Side-chain recognition between a minibinder and an ArsR-type protein

A lone arginine stood out at the edge of a site otherwise rich in leucine and phenylalanine. This largely helical surface belonged to the target, an HTH arsR-type domain-containing protein from Bacteroidota, and a 71-residue minibinder was modelled with two helices lying against it.

Target sequence, possibly one domain of the protein: MVHTASFNNSIGFDEDLKIASSILRALAHPLRFKILNFINENDSVNVYSIYSVLNLDQSITSQQLRILREAGVVYTKRKGKEIFYSLQISQLKKIAEILSYFEKT

Starting binder: QKLSKLTIAMIIAVRLARKLPKYNGSKKEEYEAIAETLKEETVKFLEKIAKKNKDNPEVQKAVKEAIKLLQ

Folding the sequences together gives this model.
């Protein structure tokens, strides 16, 4: 698809900046990165596994997961009465797309 | 044994964070802090991967190249 108008480019650029900032902010925290690596290594995990294996405070862990979920970096799936977290790979790929746009300049 | 998609995404995230001050100078300090945090955590993780895979030269090479890109 050919990018066509300066108006469209300006709106798309501002949205890309917001999306990039949101994703980067979510990734840029030592505890959130530790949680993300644990999720990545285990494909899908519940909150109990995260805080118990990583020896973290439950309330703090839940808060960090909410931040990751709100930025779209993880997604949730209910299995019975538990909620499981997985990496949202498509959101991670989006930062590569945005970087590619900026590196053209 | 190769670098995970998350690890690759983190390298890309550092590069992107370093470019954002050019486009939003009012958040320059935030983006610079983000880039530094992302780099620090990614390098720590890469070094951990290399330590766990001392006998795998492909992993050692991949980690070395990745750390070089983060400099």
């Amino acid at each position: 698809m050919v990018h066509t108008a300066s108006f469209n480019n300006s709106i798309g650029f501002d949205e890309d900046l917001k999306i990039a900032s949101s994703i980067l902010r979510a990734l840029a925290h030592p505890l959130r990165f530790k949680i993300l690596n644990f999720i990545n290594e285990n494909d899908s995990v519940n909150v109990y596994s995260i805080y118990s294996v990583l020896n973290l405070d439950q309330s703090i862990t839940s808060q960090q997961l909410r931040i990751l979920r709100e930025a779209g970096v993880v997604y949730t799936k209910r299995k019975g009465k538990e909620i499981f977290y997985s990496l949202q790979i498509s959101q991670l790929k989006k930062i590569a797309e945005i970087l590619s746009y900026f590196e053209k300049t | 044994q190769k670098l995970s998609k998350l690890t690759i995404a983190m390298i890309i995230a550092v590069r992107l964070a370093r470019k954002l001050p050019k486009y939003n100078g009012s958040k320059k300090e935030e983006y610079e802090a983000i880039a530094e945090t992302l780099k620090e955590e990614t390098v720590k993780f890469l070094e951990k991967i290399a330590k766990k895979n001392k006998d795998n030269p492909e992993v050692q090479k991949a980690v070395k190249e990745a750390i070089k890109l983060l400099q």

All structures and changes in binding described here were predicted by computation, not measured. Each variant was made from the template, meaning the best design up to that point, and compared with it. Replaced residues always belong to the binder, and the partners they touched belong to the target.

1. Ser4→Arg/Leu6→Val/Leu16→Val/Leu38→Ser involved both helices. Ser4 had hydrogen-bonded to target Asn40, Leu6 had rested against Leu36, Asn37 and Asn40, Leu16 had met a hydrophobic patch including Leu24, Ile95 and Leu99, and Leu38 had covered Leu27 and Ala28. Predicted affinity fell sharply, and the template was kept. The variant could not be placed reliably on the target, so its contacts were unknown. Shortening three interface leucines plausibly removed too much nonpolar surface.

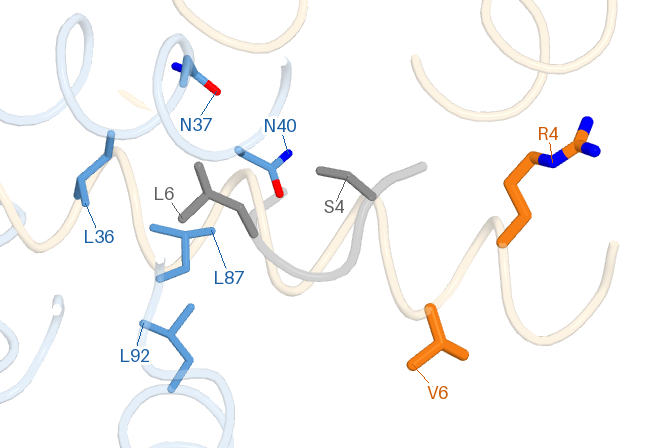
Leu6→Val and Ser4→Arg laid onto the template's pose, with old side chains in gray, new ones in orange, and target residues, including Leu36, Asn37 and Asn40, in blue. Throughout, dashed lines are the polar contacts of just the one model drawn; some don't hold up in repeat predictions, and the text doesn't count them.

2. Before Ser4→Asp/Lys19→Ile/Leu20→Tyr/Phe45→Tyr, Ser4 bonded to target Asn40, Lys19 lay on Leu99 and Glu103, Leu20 on Phe102, and Phe45 on Phe33 and Asn37. The set was predicted to be neutral and was not adopted. Asp4 kept the hydrogen bond and Ile19 retained Leu99, while Tyr20 bonded to the backbone of target Leu17 and Tyr45 to target Glu41. The added bonds may only have repaid the cost of taking polar groups out of water.

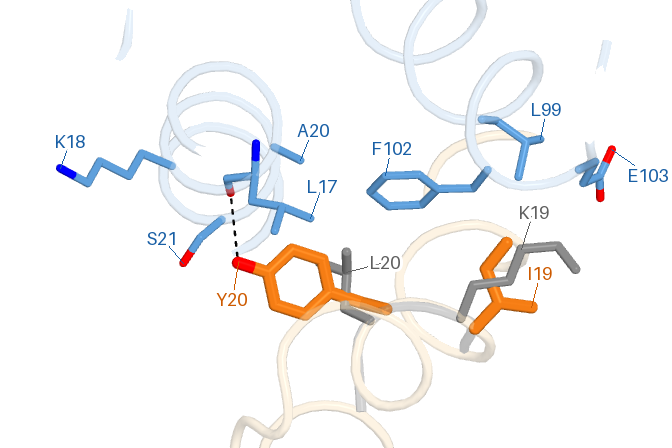
Leu20→Tyr and Lys19→Ile, with target Leu17, Ala20, Ser21, Leu99, Phe102 and Glu103.

3. Lys22→Gln removed a charge from a first-helix residue that merely grazed target Thr105. Predicted affinity was essentially unchanged, and the template stood. The glutamine found no lasting partner, as might be expected at a peripheral position.

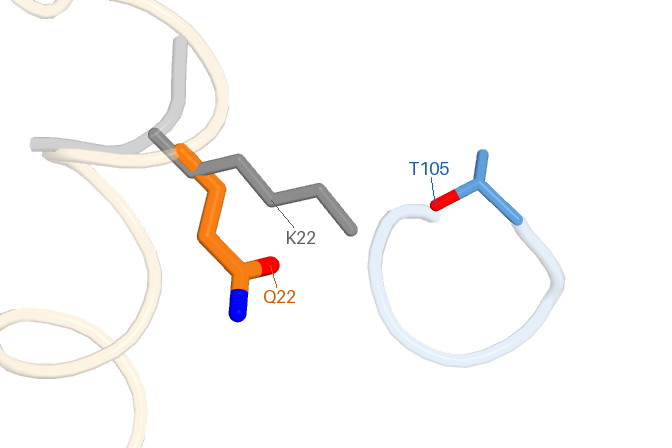
Lys22→Gln, with target Thr105.

4. In Ala9→Ile/Lys22→Gln/Phe45→Tyr/Ile49→Val, the same glutamine accompanied three other replacements. Ala9 in the first helix had touched only target Leu92; in the second, Phe45 had met Phe33 and Asn37, and Ile49 had no stable contact. The variant ranked higher and became the template. Ile9 reached target Leu27, Leu87 and Ile89 as well as Leu92, and Tyr45 added a hydrogen bond to Asn40, although binder Ser4 and Lys19 lost contacts. Better filling of a hydrophobic hollow by isoleucine was a likely explanation, but its share could not be separated from the others.

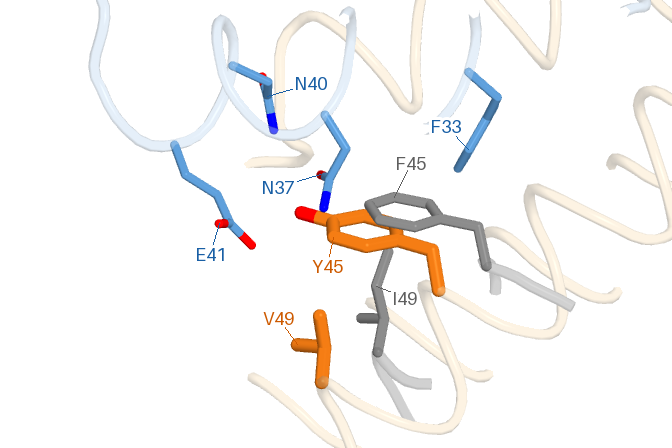
Phe45→Tyr and Ile49→Val, with target Phe33, Asn37, Asn40 and Glu41.

5. Ser26→Lys put a positive charge at a loop position that had no persistent contact with the target. The variant ranked level with the template and was set aside. Lysine made no steady contact either, which probably explained the indifference.

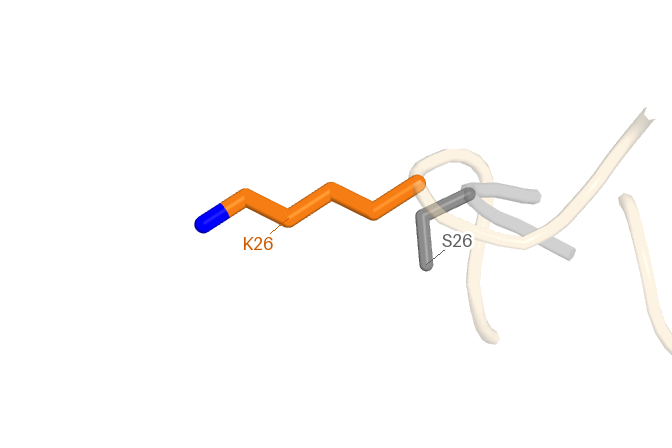
Ser26→Lys, with no target residue close enough to be drawn.

6. Leu3→Ile moved the branch point of a side chain near the binder's amino terminus, off the interface. The replacement was predicted to be neutral and was not retained. Isoleucine likewise stayed unengaged, so its different shape presumably went unfelt.

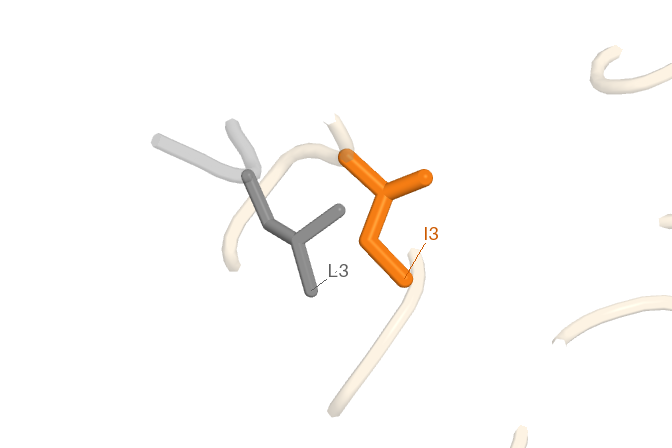
Leu3→Ile, with no target residue near enough to show.

7. Glu41→Trp exchanged an acid for a large aromatic group in the second helix, where the glutamate had leaned on target Pro30 and Phe33. It was predicted to improve binding and was carried forward in the new template. Tryptophan kept both partners and extended to Ala28 and His29, while binder Thr37 lost its contact with Ala28 and Tyr45 its contact with Phe33. A broad indole ring probably suited the proline and phenylalanine rings better than a carboxylate, which prefers to remain hydrated.

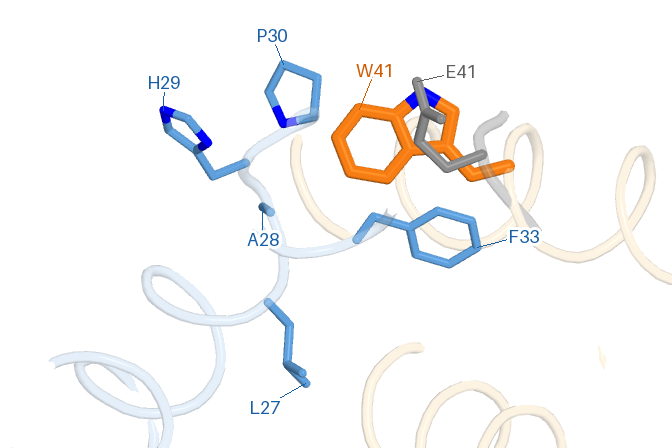
Glu41→Trp, with target Leu27, Ala28, His29, Pro30 and Phe33.

8. Tyr23→Phe took the hydroxyl from a first-helix ring that lay against target Phe13 and Leu17. Predicted affinity held steady, and the template was unchanged. Phenylalanine preserved both contacts and also touched Glu103, suggesting that the ring was sufficient here.

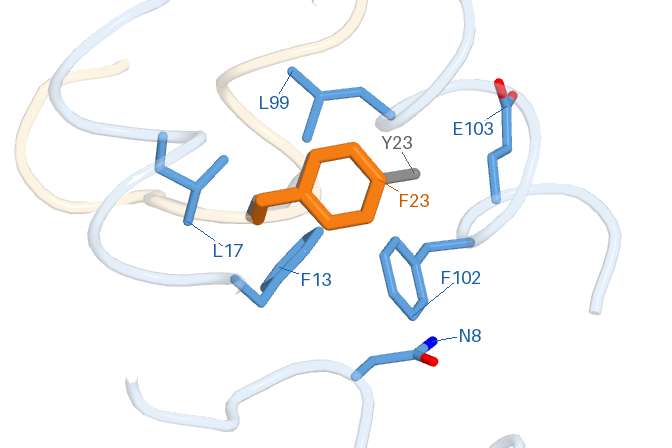
Tyr23→Phe, with target Phe13, Leu17, Phe102 and Glu103.

9. Glu30→Ser shortened and neutralized the second-helix residue that formed a salt bridge with target Arg25. The replacement was predicted to be strongly deleterious and was discarded. Serine held no target residue, and contacts shifted along the first helix, where binder Leu16 left target Leu24. Since nothing else had been replaced, loss of the charge pair was the likeliest cause; the bridge may also have helped to position the binder.

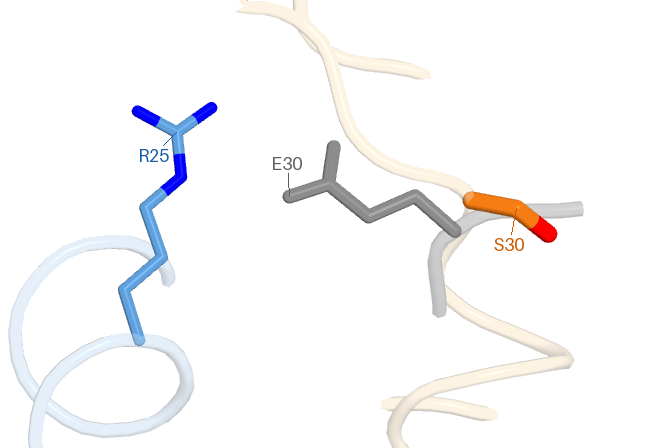
Glu30→Ser, with target Arg25.

10. Lys5→Arg/Leu6→Val/Gln22→Phe/Tyr45→Leu centred on one end of the interface. Lys5 had lain along target Leu87 and Ile89, Leu6 had touched Phe33, Asn37 and Asn40, and Tyr45 had met Asn37 and bonded to Asn40; Gln22 made only glancing contacts. The variant ranked far lower than the template. Arg5 now bonded to Asn40, Val6 retained only Asn40, Leu45 touched Phe33, and binder Ile9 lost target Leu27 and Leu87. Looser packing at the start of the first helix may have been responsible, though no single replacement could be blamed.

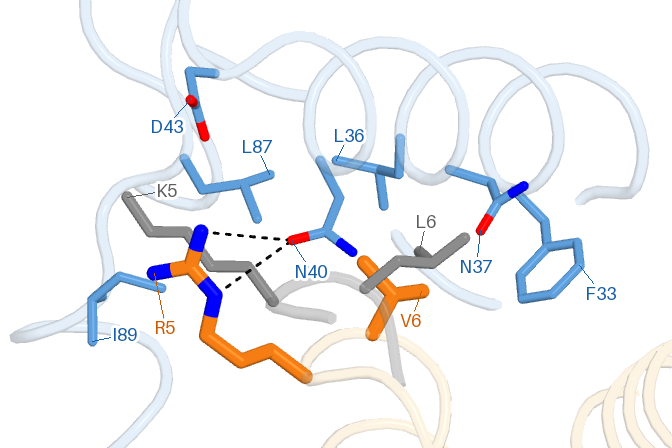
Leu6→Val and Lys5→Arg, with target Phe33, Asn37, Asn40, Leu87 and Ile89.

11. Lys19→Arg conserved the charge of a first-helix residue that, in this template, formed a salt bridge with target Glu103. The predicted effect was neutral, so lysine stayed. Arginine maintained the bridge and added hydrogen bonds to Ser100 and the backbone of Ala96. These extra contacts brought no evident benefit, perhaps because water competed for them.

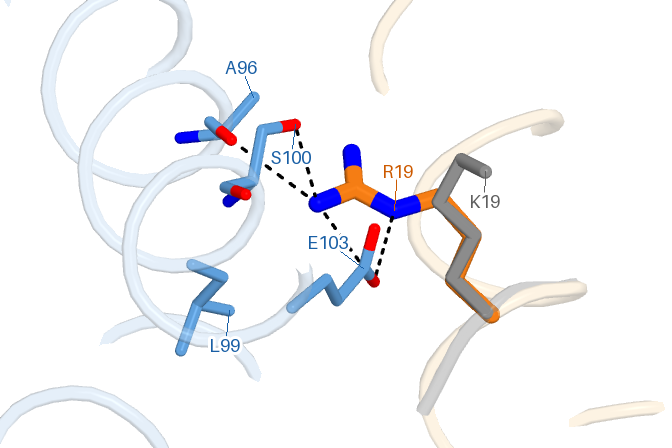
Lys19→Arg, with target Ala96, Leu99, Ser100 and Glu103.

12. Leu6→Met/Ile8→Val/Ile12→Val/Ala13→Val reshaped the nonpolar face of the first helix. Leu6 had contacted target Phe33, Asn37 and Asn40, Ile8 had met Ile89, Ile12 had met Leu92 and Lys93, and Ala13 had just brushed nearby leucines. Together the replacements were predicted to impair binding severely. Val13 gained Leu24, Leu27 and Ile95, but Met6 left Phe33, Val8 disengaged, and Val12 moved to Ile95, Ala96 and Leu99. Binder Ile9 again lost Leu27 and Leu87. Hydrophobic character apparently did not suffice without a matching shape.

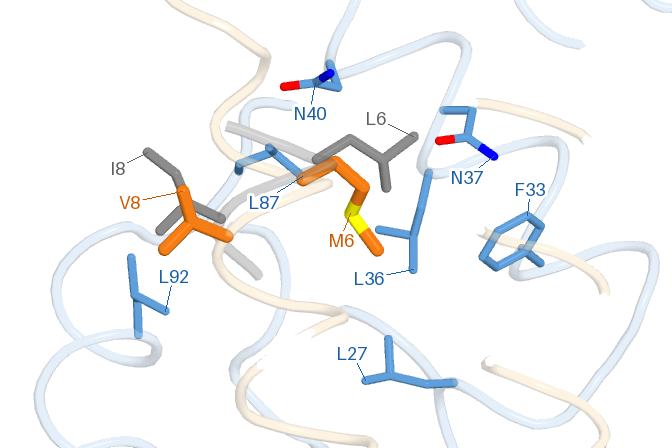
Leu6→Met and Ile8→Val, with target Phe33, Leu36, Asn37, Asn40 and Leu87.

13. Lys19→Glu reversed the charge of the residue paired with target Glu103. The variant ranked about the same, leaving the template in place. Two acids now sat close together, yet the expected penalty did not appear. With lysine, arginine and glutamate all tolerated, this pairing probably contributed little, possibly because solvent screened it.

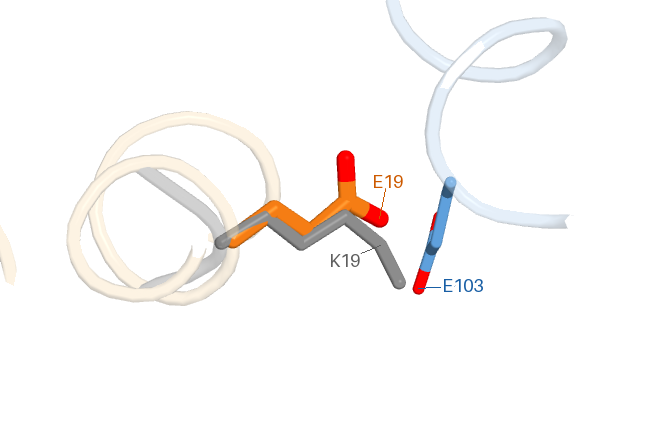
Lys19→Glu, with target Glu103.

14. Ser4→Pro/Ile12→Val/Ala17→Ser/Tyr31→Asp spanned the interface. Ser4 had skimmed target Asn40, Ile12 had touched Leu92 and Lys93, Ala17 had sat against Leu24, and Tyr31 had both covered and hydrogen-bonded to Ser21. Predicted affinity fell steeply. Pro4 remained marginal, Val12 shifted to Ile95 and Ala96, Ser17 scarcely reached Leu24, and Asp31 only grazed Arg25. Loss of the aromatic ring and added polarity beside a leucine could both have contributed.

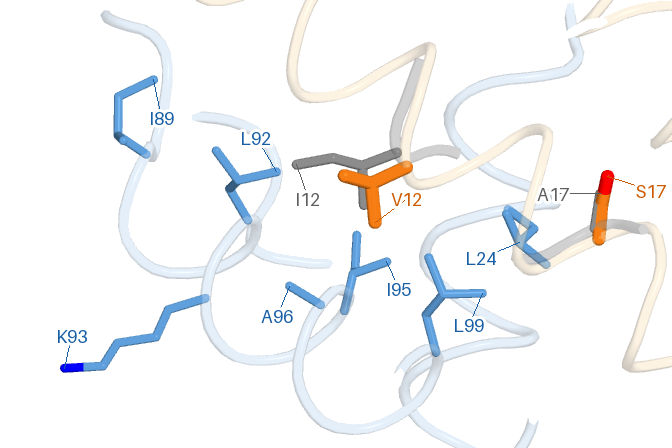
Ile12→Val and Ala17→Ser, with target Leu24, Leu92, Lys93, Ile95 and Ala96.

15. Ser4→Gly/Lys5→Asp/Lys19→Arg/Glu30→Met altered the serine near target Asn40, the lysine lying on Leu87 and Ile89, and the salt-bridge partners of Glu103 and Arg25. The combination was predicted to be highly deleterious. Arg19 kept its bridge, but Gly4 had no partner, and Asp5 and Met30 made only faint contacts. Judging from Glu30→Ser, losing the bridge to Arg25 could have explained much of the decline, and an acid beside nonpolar residues may have added to it.

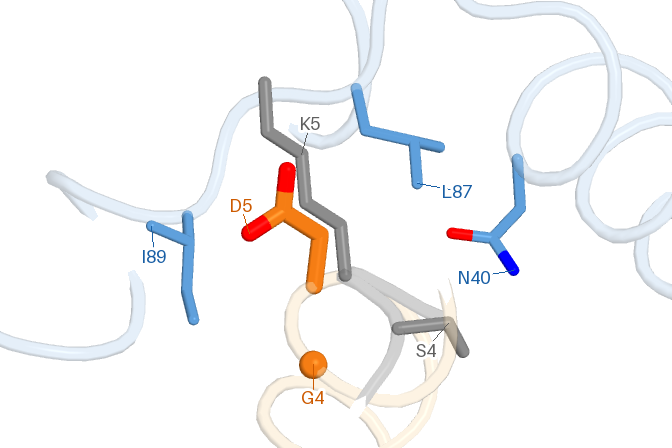
Lys5→Asp and Ser4→Gly, with target Asn40, Leu87 and Ile89.

16. Before Lys5→Arg/Leu16→Ala/Glu30→Tyr/Tyr31→Phe, Lys5 touched target Leu87 and Ile89, Leu16 met Ala20 and Leu24, Glu30 paired with Arg25, and Tyr31 bonded to Ser21. This variant ranked much lower. Arg5 retained only Leu87, and Ala16 hardly reached the target. Tyr30 lay against Arg25 without pairing its charge, while Phe31 touched Ser21 and Leu24 without a hydrogen bond. The missing salt bridge was again a probable cause, perhaps compounded by the space left at binder position 16.

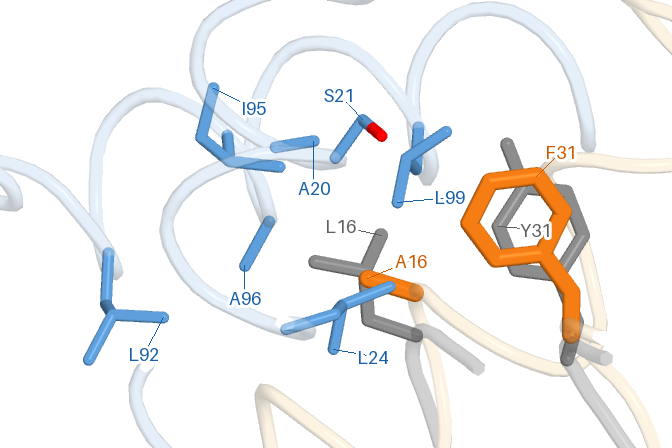
Leu16→Ala and Tyr31→Phe, with target Ala20, Ser21, Leu24, Ile95 and Leu99.

The best design overall was variant 7, which carried Ala9→Ile/Lys22→Gln/Glu41→Trp/Phe45→Tyr/Ile49→Val. It ranked higher than the starting binder, and its interface was predicted with confidence.

Final binder: QKLSKLTIIMIIAVRLARKLPQYNGSKKEEYEAIAETLKEWTVKYLEKVAKKNKDNPEVQKAVKEAIKLLQ

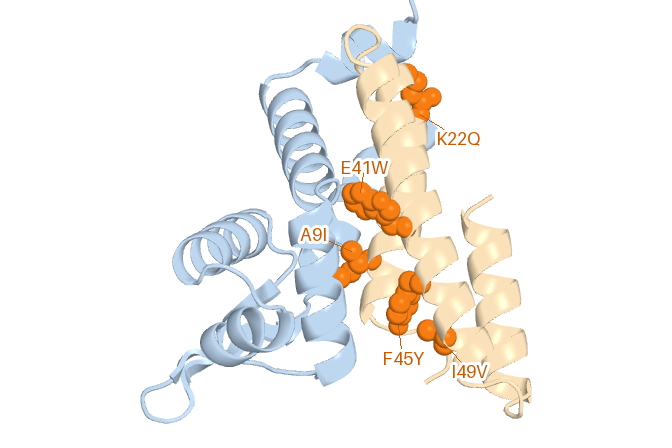
The whole final complex, with the target in pale blue, the binder in pale orange, and side chains that differ from the start as orange spheres.

The predictions favored a closely fitted hydrophobic face with one well-placed charge. The clearest preferences, each shown by a single replacement, were for glutamate at binder position 30, opposite target Arg25, and tryptophan at position 41, over target Pro30 and Phe33. Isoleucine at binder position 9, among target Leu27, Leu87, Ile89 and Leu92, and tyrosine at 45, bonded to target Asn40, were favored as part of a group. Binder Met10, Leu20, Ile34 and Leu38 supplied further nonpolar contact around target Leu24 and Leu27, and either tyrosine or phenylalanine served at position 23.

The change most clearly disfavored was removal of the acid at binder position 30. The predictions also argued against shrinking or reshaping binder Leu6, Ile12 and Leu16 and against replacing Lys5 or Tyr31, although that evidence came only from combined replacements. The single replacements at binder positions 3, 19, 22 and 26 made little difference to predicted affinity, even when they added hydrogen bonds or broke a salt bridge.